Student: The target is methyltransferase type 12, with this sequence: MYGSDYYVDRDKEAALADAEQFAKAVLDRYSPGSVLELGCGTGTLLYPYRDRDIDVHGVDLSETARDTSALSDSEFEIHDLTQPYSPNQVYDIVLCVEVLEHIPEESAETIVESICTSGNVAIVTAAPPGQGGTHHVNEQPHEYWIEKFEQYDMEHKQQKSIRIGNELELSELTWVEKNIFVFES

The starting minibinder is: RFFFGGNPEAEAIASEMVSKFKEAAAESKNKKEAAEKMYKIYLEYSKKYPEYGSYLFYFPIDYLYKFFRR

Co-folded model of the target and the binder:
Amino acid sequence: MYGSDYYVDRDKEAALADAEQFAKAVLDRYSPGSVLELGCGTGTLLYPYRDRDIDVHGVDLSETARDTSALSDSEFEIHDLTQPYSPNQVYDIVLCVEVLEHIPEESAETIVESICTSGNVAIVTAAPPGQGGTHHVNEQPHEYWIEKFEQYDMEHKQQKSIRIGNELELSELTWVEKNIFVFES
Amino acid sequence: RFFFGGNPEAEAIASEMVSKFKEAAAESKNKKEAAEKMYKIYLEYSKKYPEYGSYLFYFPIDYLYKFFRR
């Protein structure tokens, strides 16, 4: 059916364009040699960095996502992020997008520690109360997360967070631009 | 992203769907034909399992990105 054909091409291009746009906003402000994503899914957000020859590593629990990802086997690691994650290096940037609201509250400290000890800059999103979504088990006010990151000496960069959010005009990840936080050690 | 990777039901559904993507790719002569078949498969799964539709959405996209020219 020709309607299905149009829909597939548009959605593929929009999702990849979102990833490219997000990466450009980050790269306008940082010059990382390495990027880690915790909860990477199929790894779509890492492709723009990898395509620029930046070292990338993605972590997720889904083996099907790993099988589907364009990331290589050495670039994709299976790990349950309710358990501590300790990479064998510190990354210039750690990304954690659309993950925090899915981590049970008793594991919130664990994921925050994993983020903060894995990288010098953390760029994360978190669903605020009332956003809703499938299996959102820990929607918290922004202050909740900011306080936890500050316990690990990761300072919220409010102006950078606002500017990145205002620059983004995402098609498929539209709520990301409203809930992004940049933290620097 | 992380959310569905930790859910055994979501993982089983995604694995089954991706196995059908592999069959569709083997039967297809080009990216356009493969994309049409895979998206039809995705729509069937998202209709059957509406709570996982946003999770399942990225699999055909990244499969095509990995295994076919755009």

Tutor: All structures and binding effects here come from computational prediction, so they are presumably reasonable guesses rather than measurements.

Student: How does a candidate with F2H, G5S, E11N and E51D compare with the start?

Tutor: It is predicted to bind much worse. In the binder's opening loop, H2 remains only loosely engaged, while S5 gains a hydrogen bond to target D60. But the shorter N11, in helix 1, loses hydrogen bonds to target S62 and T64, and D51, in helix 3, loses a backbone bond to target T134. Those losses may outweigh the gain, though no single swap can be blamed.

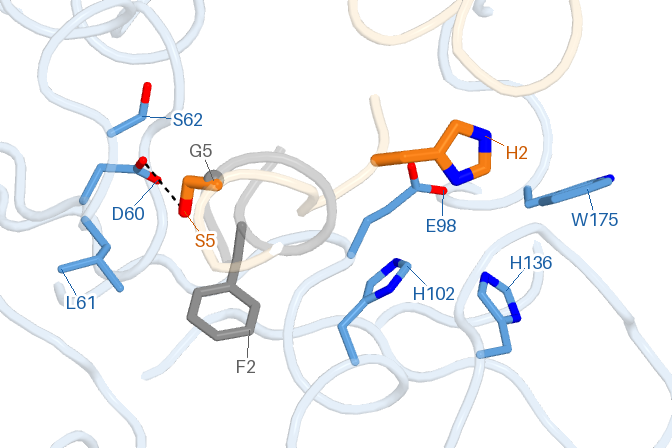
F2H and G5S near target D60, S62 and H102, with the old binder laid onto the new pose, old side chains gray, new ones orange and target residues blue. These views use one predicted model apiece and draw its polar contacts as dashes; the text follows the consensus of the predictions, so the two can differ.

Student: What about F68N, near the end of helix 3?

Tutor: Predicted affinity increases, making this the best design so far. F68 has no lasting target contact, and N68 only grazes target K12. Elsewhere, binder F4 settles against target H102 and binder F57 against target A15. Replacing an unused greasy ring with a polar group may help indirectly, but the local contacts explain little.

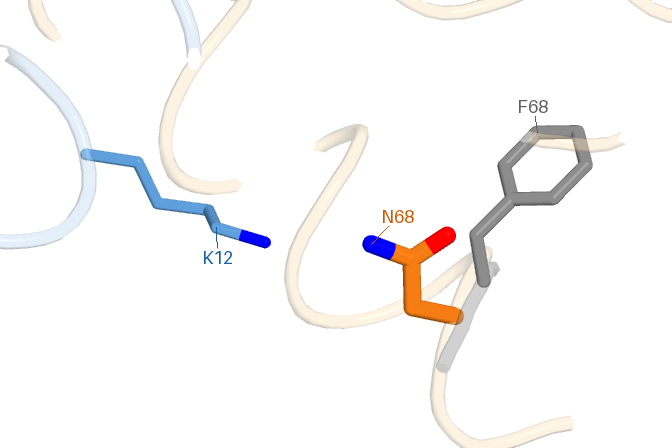
F68N beside target K12.

Student: Keeping N68, what do Y39N and D62S do?

Tutor: The pair is computed to be favorable and is carried forward. In helix 2, Y39 lies against target Y7 and V8 and hydrogen-bonds to target D11, whereas N39 bonds to the backbone of target Y7. In helix 3, S62 preserves the aspartate's hydrogen bonds to target T42, T44 and Y47 and adds contact with target T68. A small neutral hydroxyl seems sufficient among these polar groups, although either swap could supply the gain.

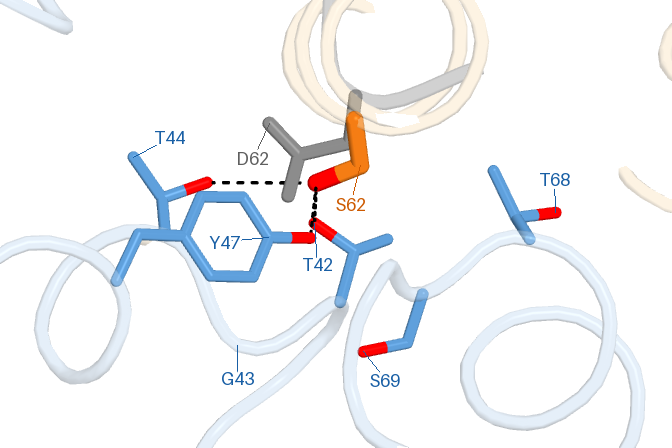
D62S among target T42, T44, Y47 and T68.

Student: And S62M with L64A, both in helix 3?

Tutor: That candidate is expected to be a far weaker binder, and its pose shifts. M62 reaches target K12 and L16 but gives up serine's hydrogen bonds. A64 largely loses the leucine's contact with target Y6 and V8. Bulk at a polar site and lost hydrophobic contact could both contribute.

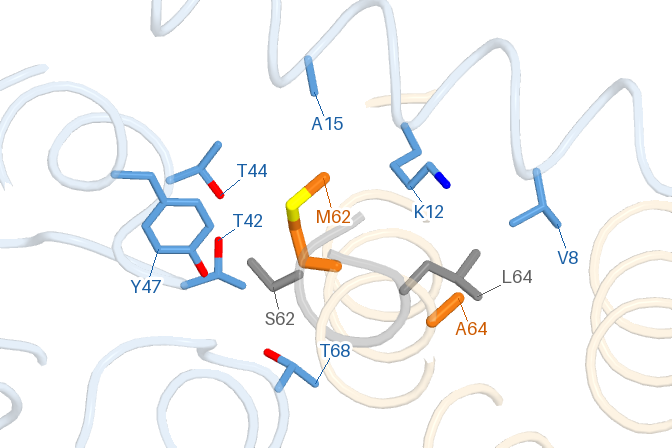
S62M and L64A near target V8, K12, T42 and Y47.

Student: How do F4Y, E11H, K22I and R69K fare together?

Tutor: They score far below the best design so far, again with a shifted pose. The binder's ring at position 4 leaves target T134 and H135 for H102 and I103. H11 still bonds to target S62 but loses the bonds to E63 and T64. I22 drops a faint contact with target D67, while K69 gains a salt bridge to target D51, which apparently cannot compensate.

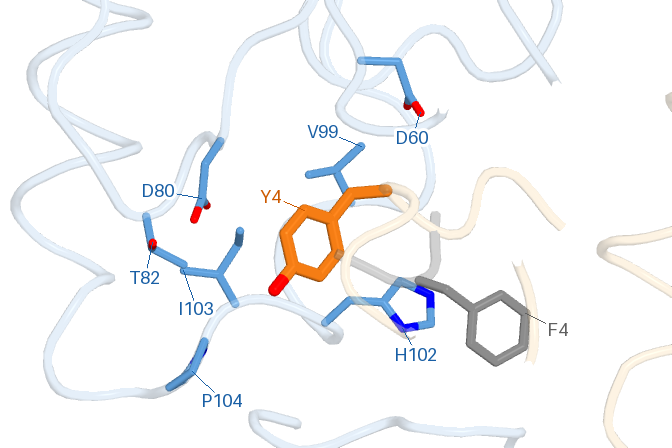
F4Y near target H102 and I103, with the old binder laid onto the new pose.

Student: What happens with E36D, N39Q, N68D and R69K?

Tutor: Predicted affinity decreases. Binder position 36 stays off the target, and 69 just skims target D51. The longer Q39 moves its backbone partner from target Y7 to Y6, and D68 trades contact with target Y6 for a salt bridge to K12. Meanwhile binder K32 and A35 lose target Y7, and binder Y42 loses target K12. This rearrangement around helix 2 may be the cost.

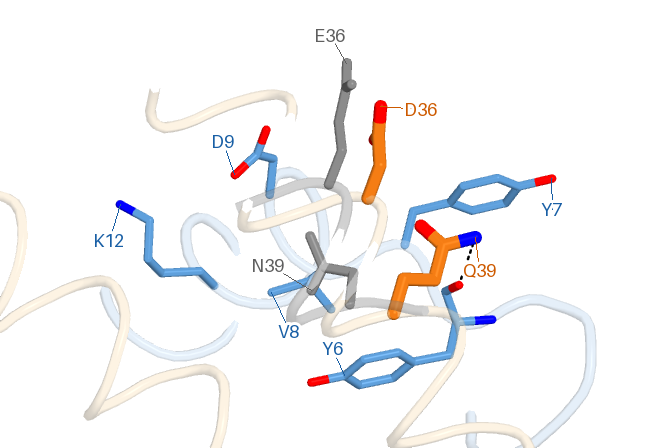
N39Q and E36D near target Y6, Y7 and V8.

Student: What about F57P and I61P?

Tutor: The candidate is predicted to bind much worse, and its placement on the target is too uncertain to read contacts from. Beforehand, F57 lies against target D11, K12 and A15, while I61 touches target K12 and L16 and bonds to the backbone of Y6. Proline lacks a backbone NH, so adding prolines around the binder's existing P60 plausibly distorts helix 3.

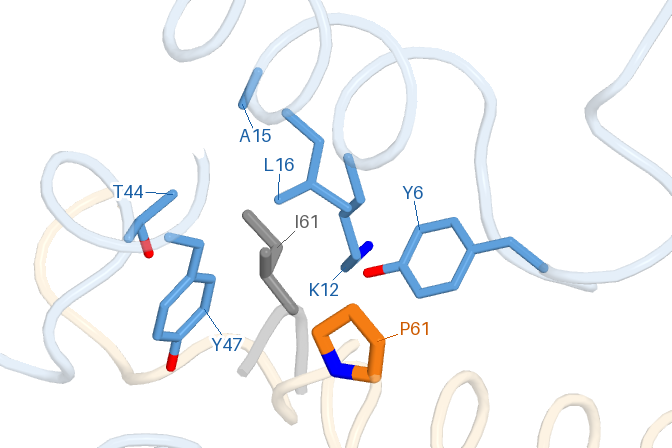
I61P near target Y6, K12 and L16, with the variant laid onto the earlier design's pose.

Student: And the combination F2R, F3Y, F57L and I61V?

Tutor: It is expected to be a stronger binder and becomes the best design so far. Before, F2 and F3 simply rest against target H102. Now R2 forms a salt bridge with target E37 and hydrogen bonds to the backbone of C40 and V97. Y3 nestles among target G39, D60, L81, V99 and H102, with a backbone bond to H102. The smaller L57 and V61 still cover target K12. A better anchored loop is an appealing explanation, but the swaps are not separated.

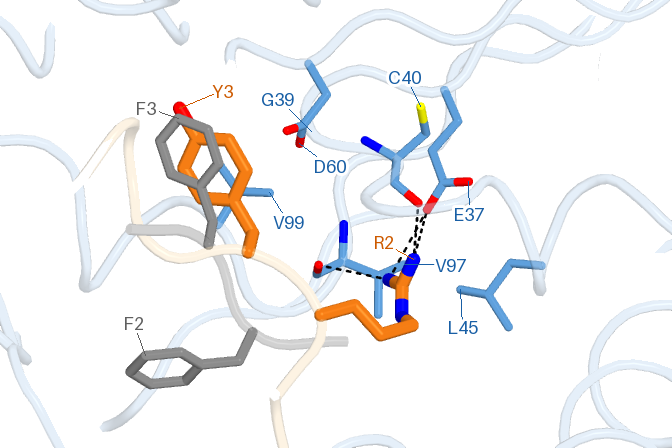
F2R and F3Y among target E37, C40, D60, V97 and V99.

Student: Building on that design, what do S15R and K32Y do?

Tutor: Predicted affinity is about unchanged, so neither is kept. Binder position 15 only brushes target T64 with either side chain, and position 32 finds no stable partner. The added bulk appears to go unused.

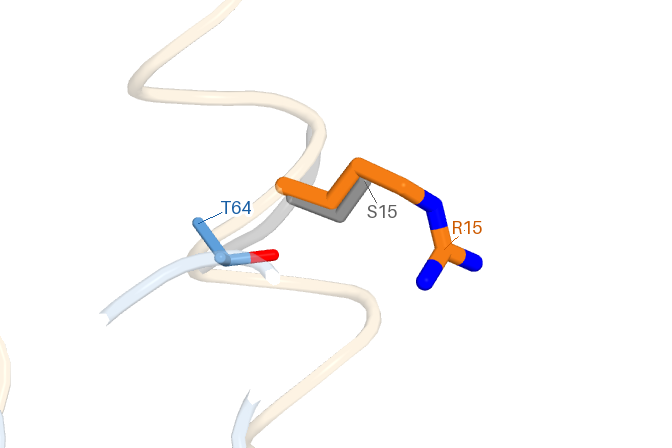
S15R beside target T64.

Student: What of R1S, F4D, E11D and S62G?

Tutor: These are computed to be strongly unfavorable. S1 gives up the salt bridge to target E98 and contacts target E37, C40 and L45, which binder R2 loses. D4 has a backbone bond to target H135 but no ring to lay against H102, T134 and H135. D11 loses the hydrogen bonds to target S62 and T64, and G62 those to target T42 and Y47. With several anchors disturbed at once, the blame cannot be divided.

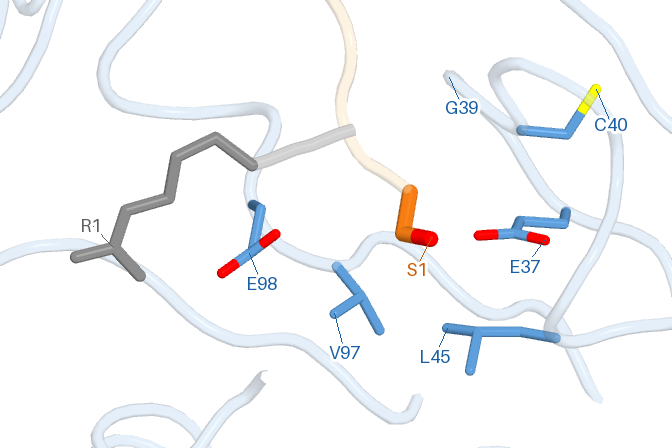
R1S near target E37, C40 and E98, with the old binder laid onto the new pose.

Student: How about R1K and K66R?

Tutor: The candidate scores level with the best design so far and is set aside. K1 exchanges the salt bridge to target E98 for contact with H102 and a hydrogen bond to H136. R66, like the lysine, bonds to the backbone of target T68 and touches A70. Either long basic side chain seems workable.

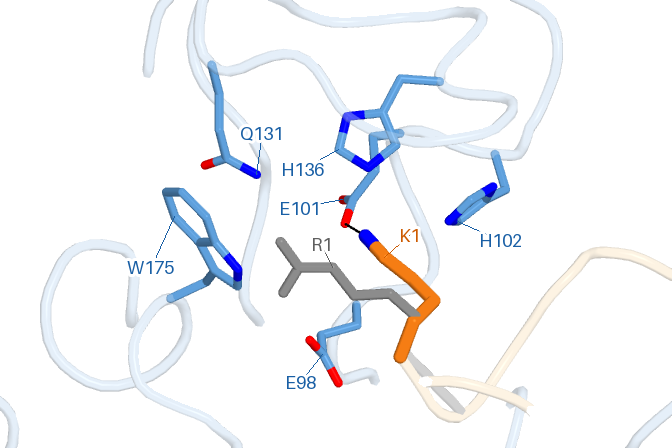
R1K near target E98, H102 and H136.

Student: What does E36D do alone?

Tutor: It is computed to be neutral and is not kept. Neither acid holds on to the target from this spot in helix 2. That suggests the other swaps drive the earlier decline involving E36D, although the surrounding design differs.

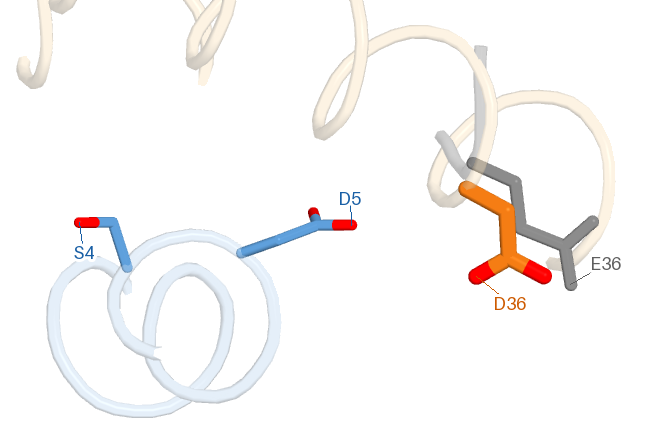
E36D near target S4 and D5.

Student: And Y65K, in helix 3?

Tutor: It is predicted to bind about as well, and Y65 stays. The tyrosine touches target L16, Y47 and A70 and hydrogen-bonds to target D51. Lysine loses L16 but keeps Y47 and A70 and forms a salt bridge with that aspartate. Both offer a nonpolar body with a polar tip, which may explain the even trade.

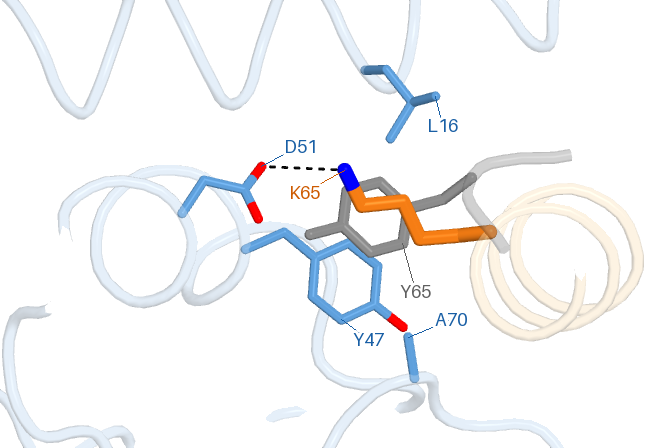
Y65K among target L16, Y47, D51 and A70.

Student: What about N39D?

Tutor: Predicted affinity hardly moves, so N39 remains. Both residues touch target V8. The aspartate gains a salt bridge to target K12 but also sits near the negative target D9, so attraction and repulsion may cancel.

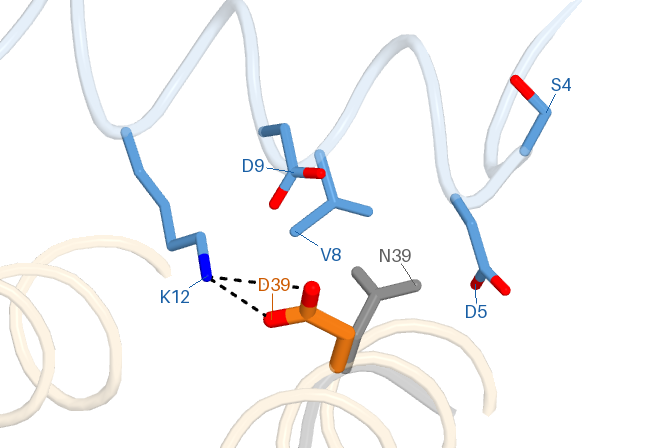
N39D near target V8, D9 and K12.

Student: Does R2K make a difference?

Tutor: It scores about the same, and R2 stays. Lysine preserves the salt bridge to target E37, the contact with L45 and the bond to the V97 backbone, while bonding to G39 instead of C40. The site seems to suit a long, positive side chain of either kind.

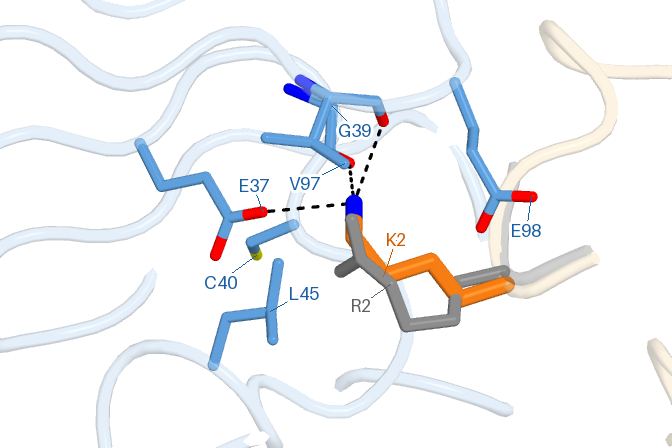
R2K among target E37, G39, C40 and V97.

Student: How do K32E and E51A fare?

Tutor: The candidate is expected to be an equally strong binder and is not adopted. Binder position 32 stays clear of the target with either charge. A51 loses some contact with target T134 but keeps the hydrogen bond, which comes from the binder's backbone and so needs no glutamate.

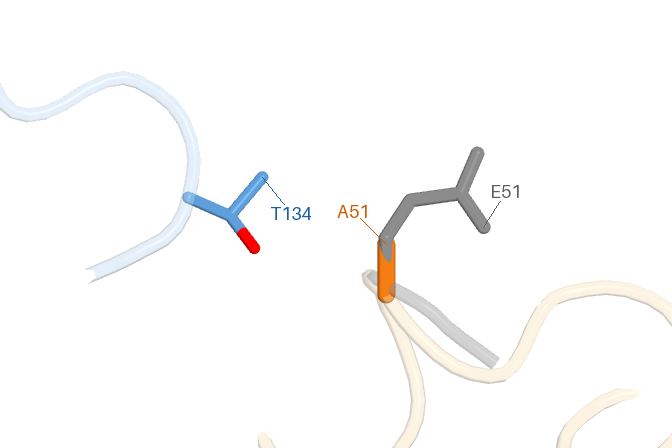
E51A beside target T134.

Student: What about E11D, E51W, V61M and Y65F?

Tutor: Predicted affinity decreases sharply. D11 still bonds to target S62 but no longer to T64. W51 keeps the backbone bond to target T134, M61 adds contact with target T44, and F65 lacks the hydroxyl that bonds to target D51. The binder's loop also loosens, with Y3 losing its bond to target H102 and F4 leaving T134 and H135. Every candidate replacing binder E11 scores far lower, which hints that its reach and charge matter, but each carries other swaps too.

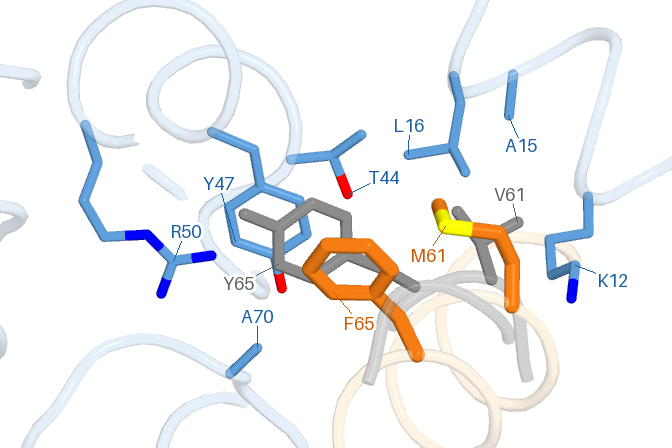
Y65F and V61M near target L16, T44, Y47 and A70.

Student: And Y3F?

Tutor: It is computed to be neutral, and Y3 remains. Phenylalanine loses target L81 but keeps G39, D60, V99 and H102, including the backbone bond. The hydroxyl therefore looks dispensable.

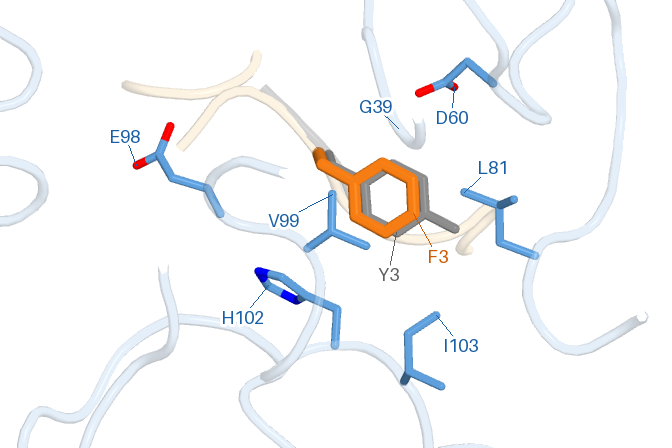
Y3F among target G39, D60, L81, V99 and H102.

Student: Which design comes out best overall?

Tutor: The one carrying F2R, F3Y, Y39N, F57L, I61V, D62S and F68N. It is predicted to bind far better than the start, with a confidently modelled interface.

Its sequence is: RRYFGGNPEAEAIASEMVSKFKEAAAESKNKKEAAEKMNKIYLEYSKKYPEYGSYLLYFPVSYLYKFNRR

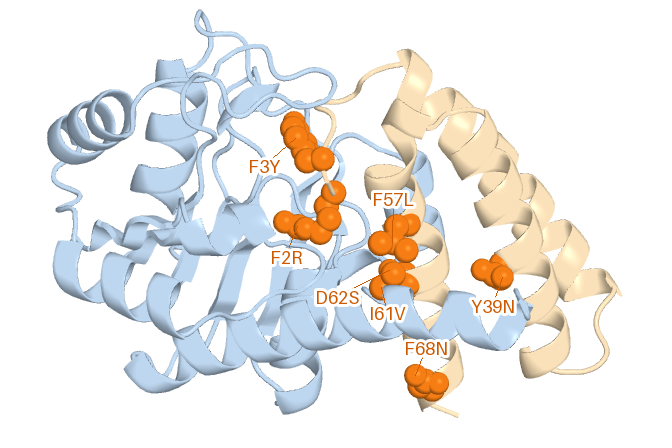
The whole final complex, with the target pale blue, the binder pale orange and side chains that differ from the start as orange spheres.

Student: So what does this target want from a binder?

Tutor: The predictions favor an opening loop with arginine or lysine at position 2 for target E37, and aromatic rings at 3 and 4 around target V99, H102 and H135. In helix 1, they favor glutamate at 11, reaching target S62 and T64.

In helix 3, they favor hydrophobic side chains at 57, 61 and 64 against target K12 and its neighbors, and F59 against target T42, T64 and T68. Position 62 suits a small hydrogen-bonding residue for target T42 and Y47, and 65 suits tyrosine or lysine for target D51. Asparagine is preferred to phenylalanine at 68, while binder positions 15, 32 and 36 seem tolerant.

Judging from swaps made in groups, the predictions argue against prolines at binder positions 57 and 61, replacing E11, and methionine or glycine at 62. A new salt bridge alone is no assurance of better predicted binding, especially beside a like charge or when established contacts are lost.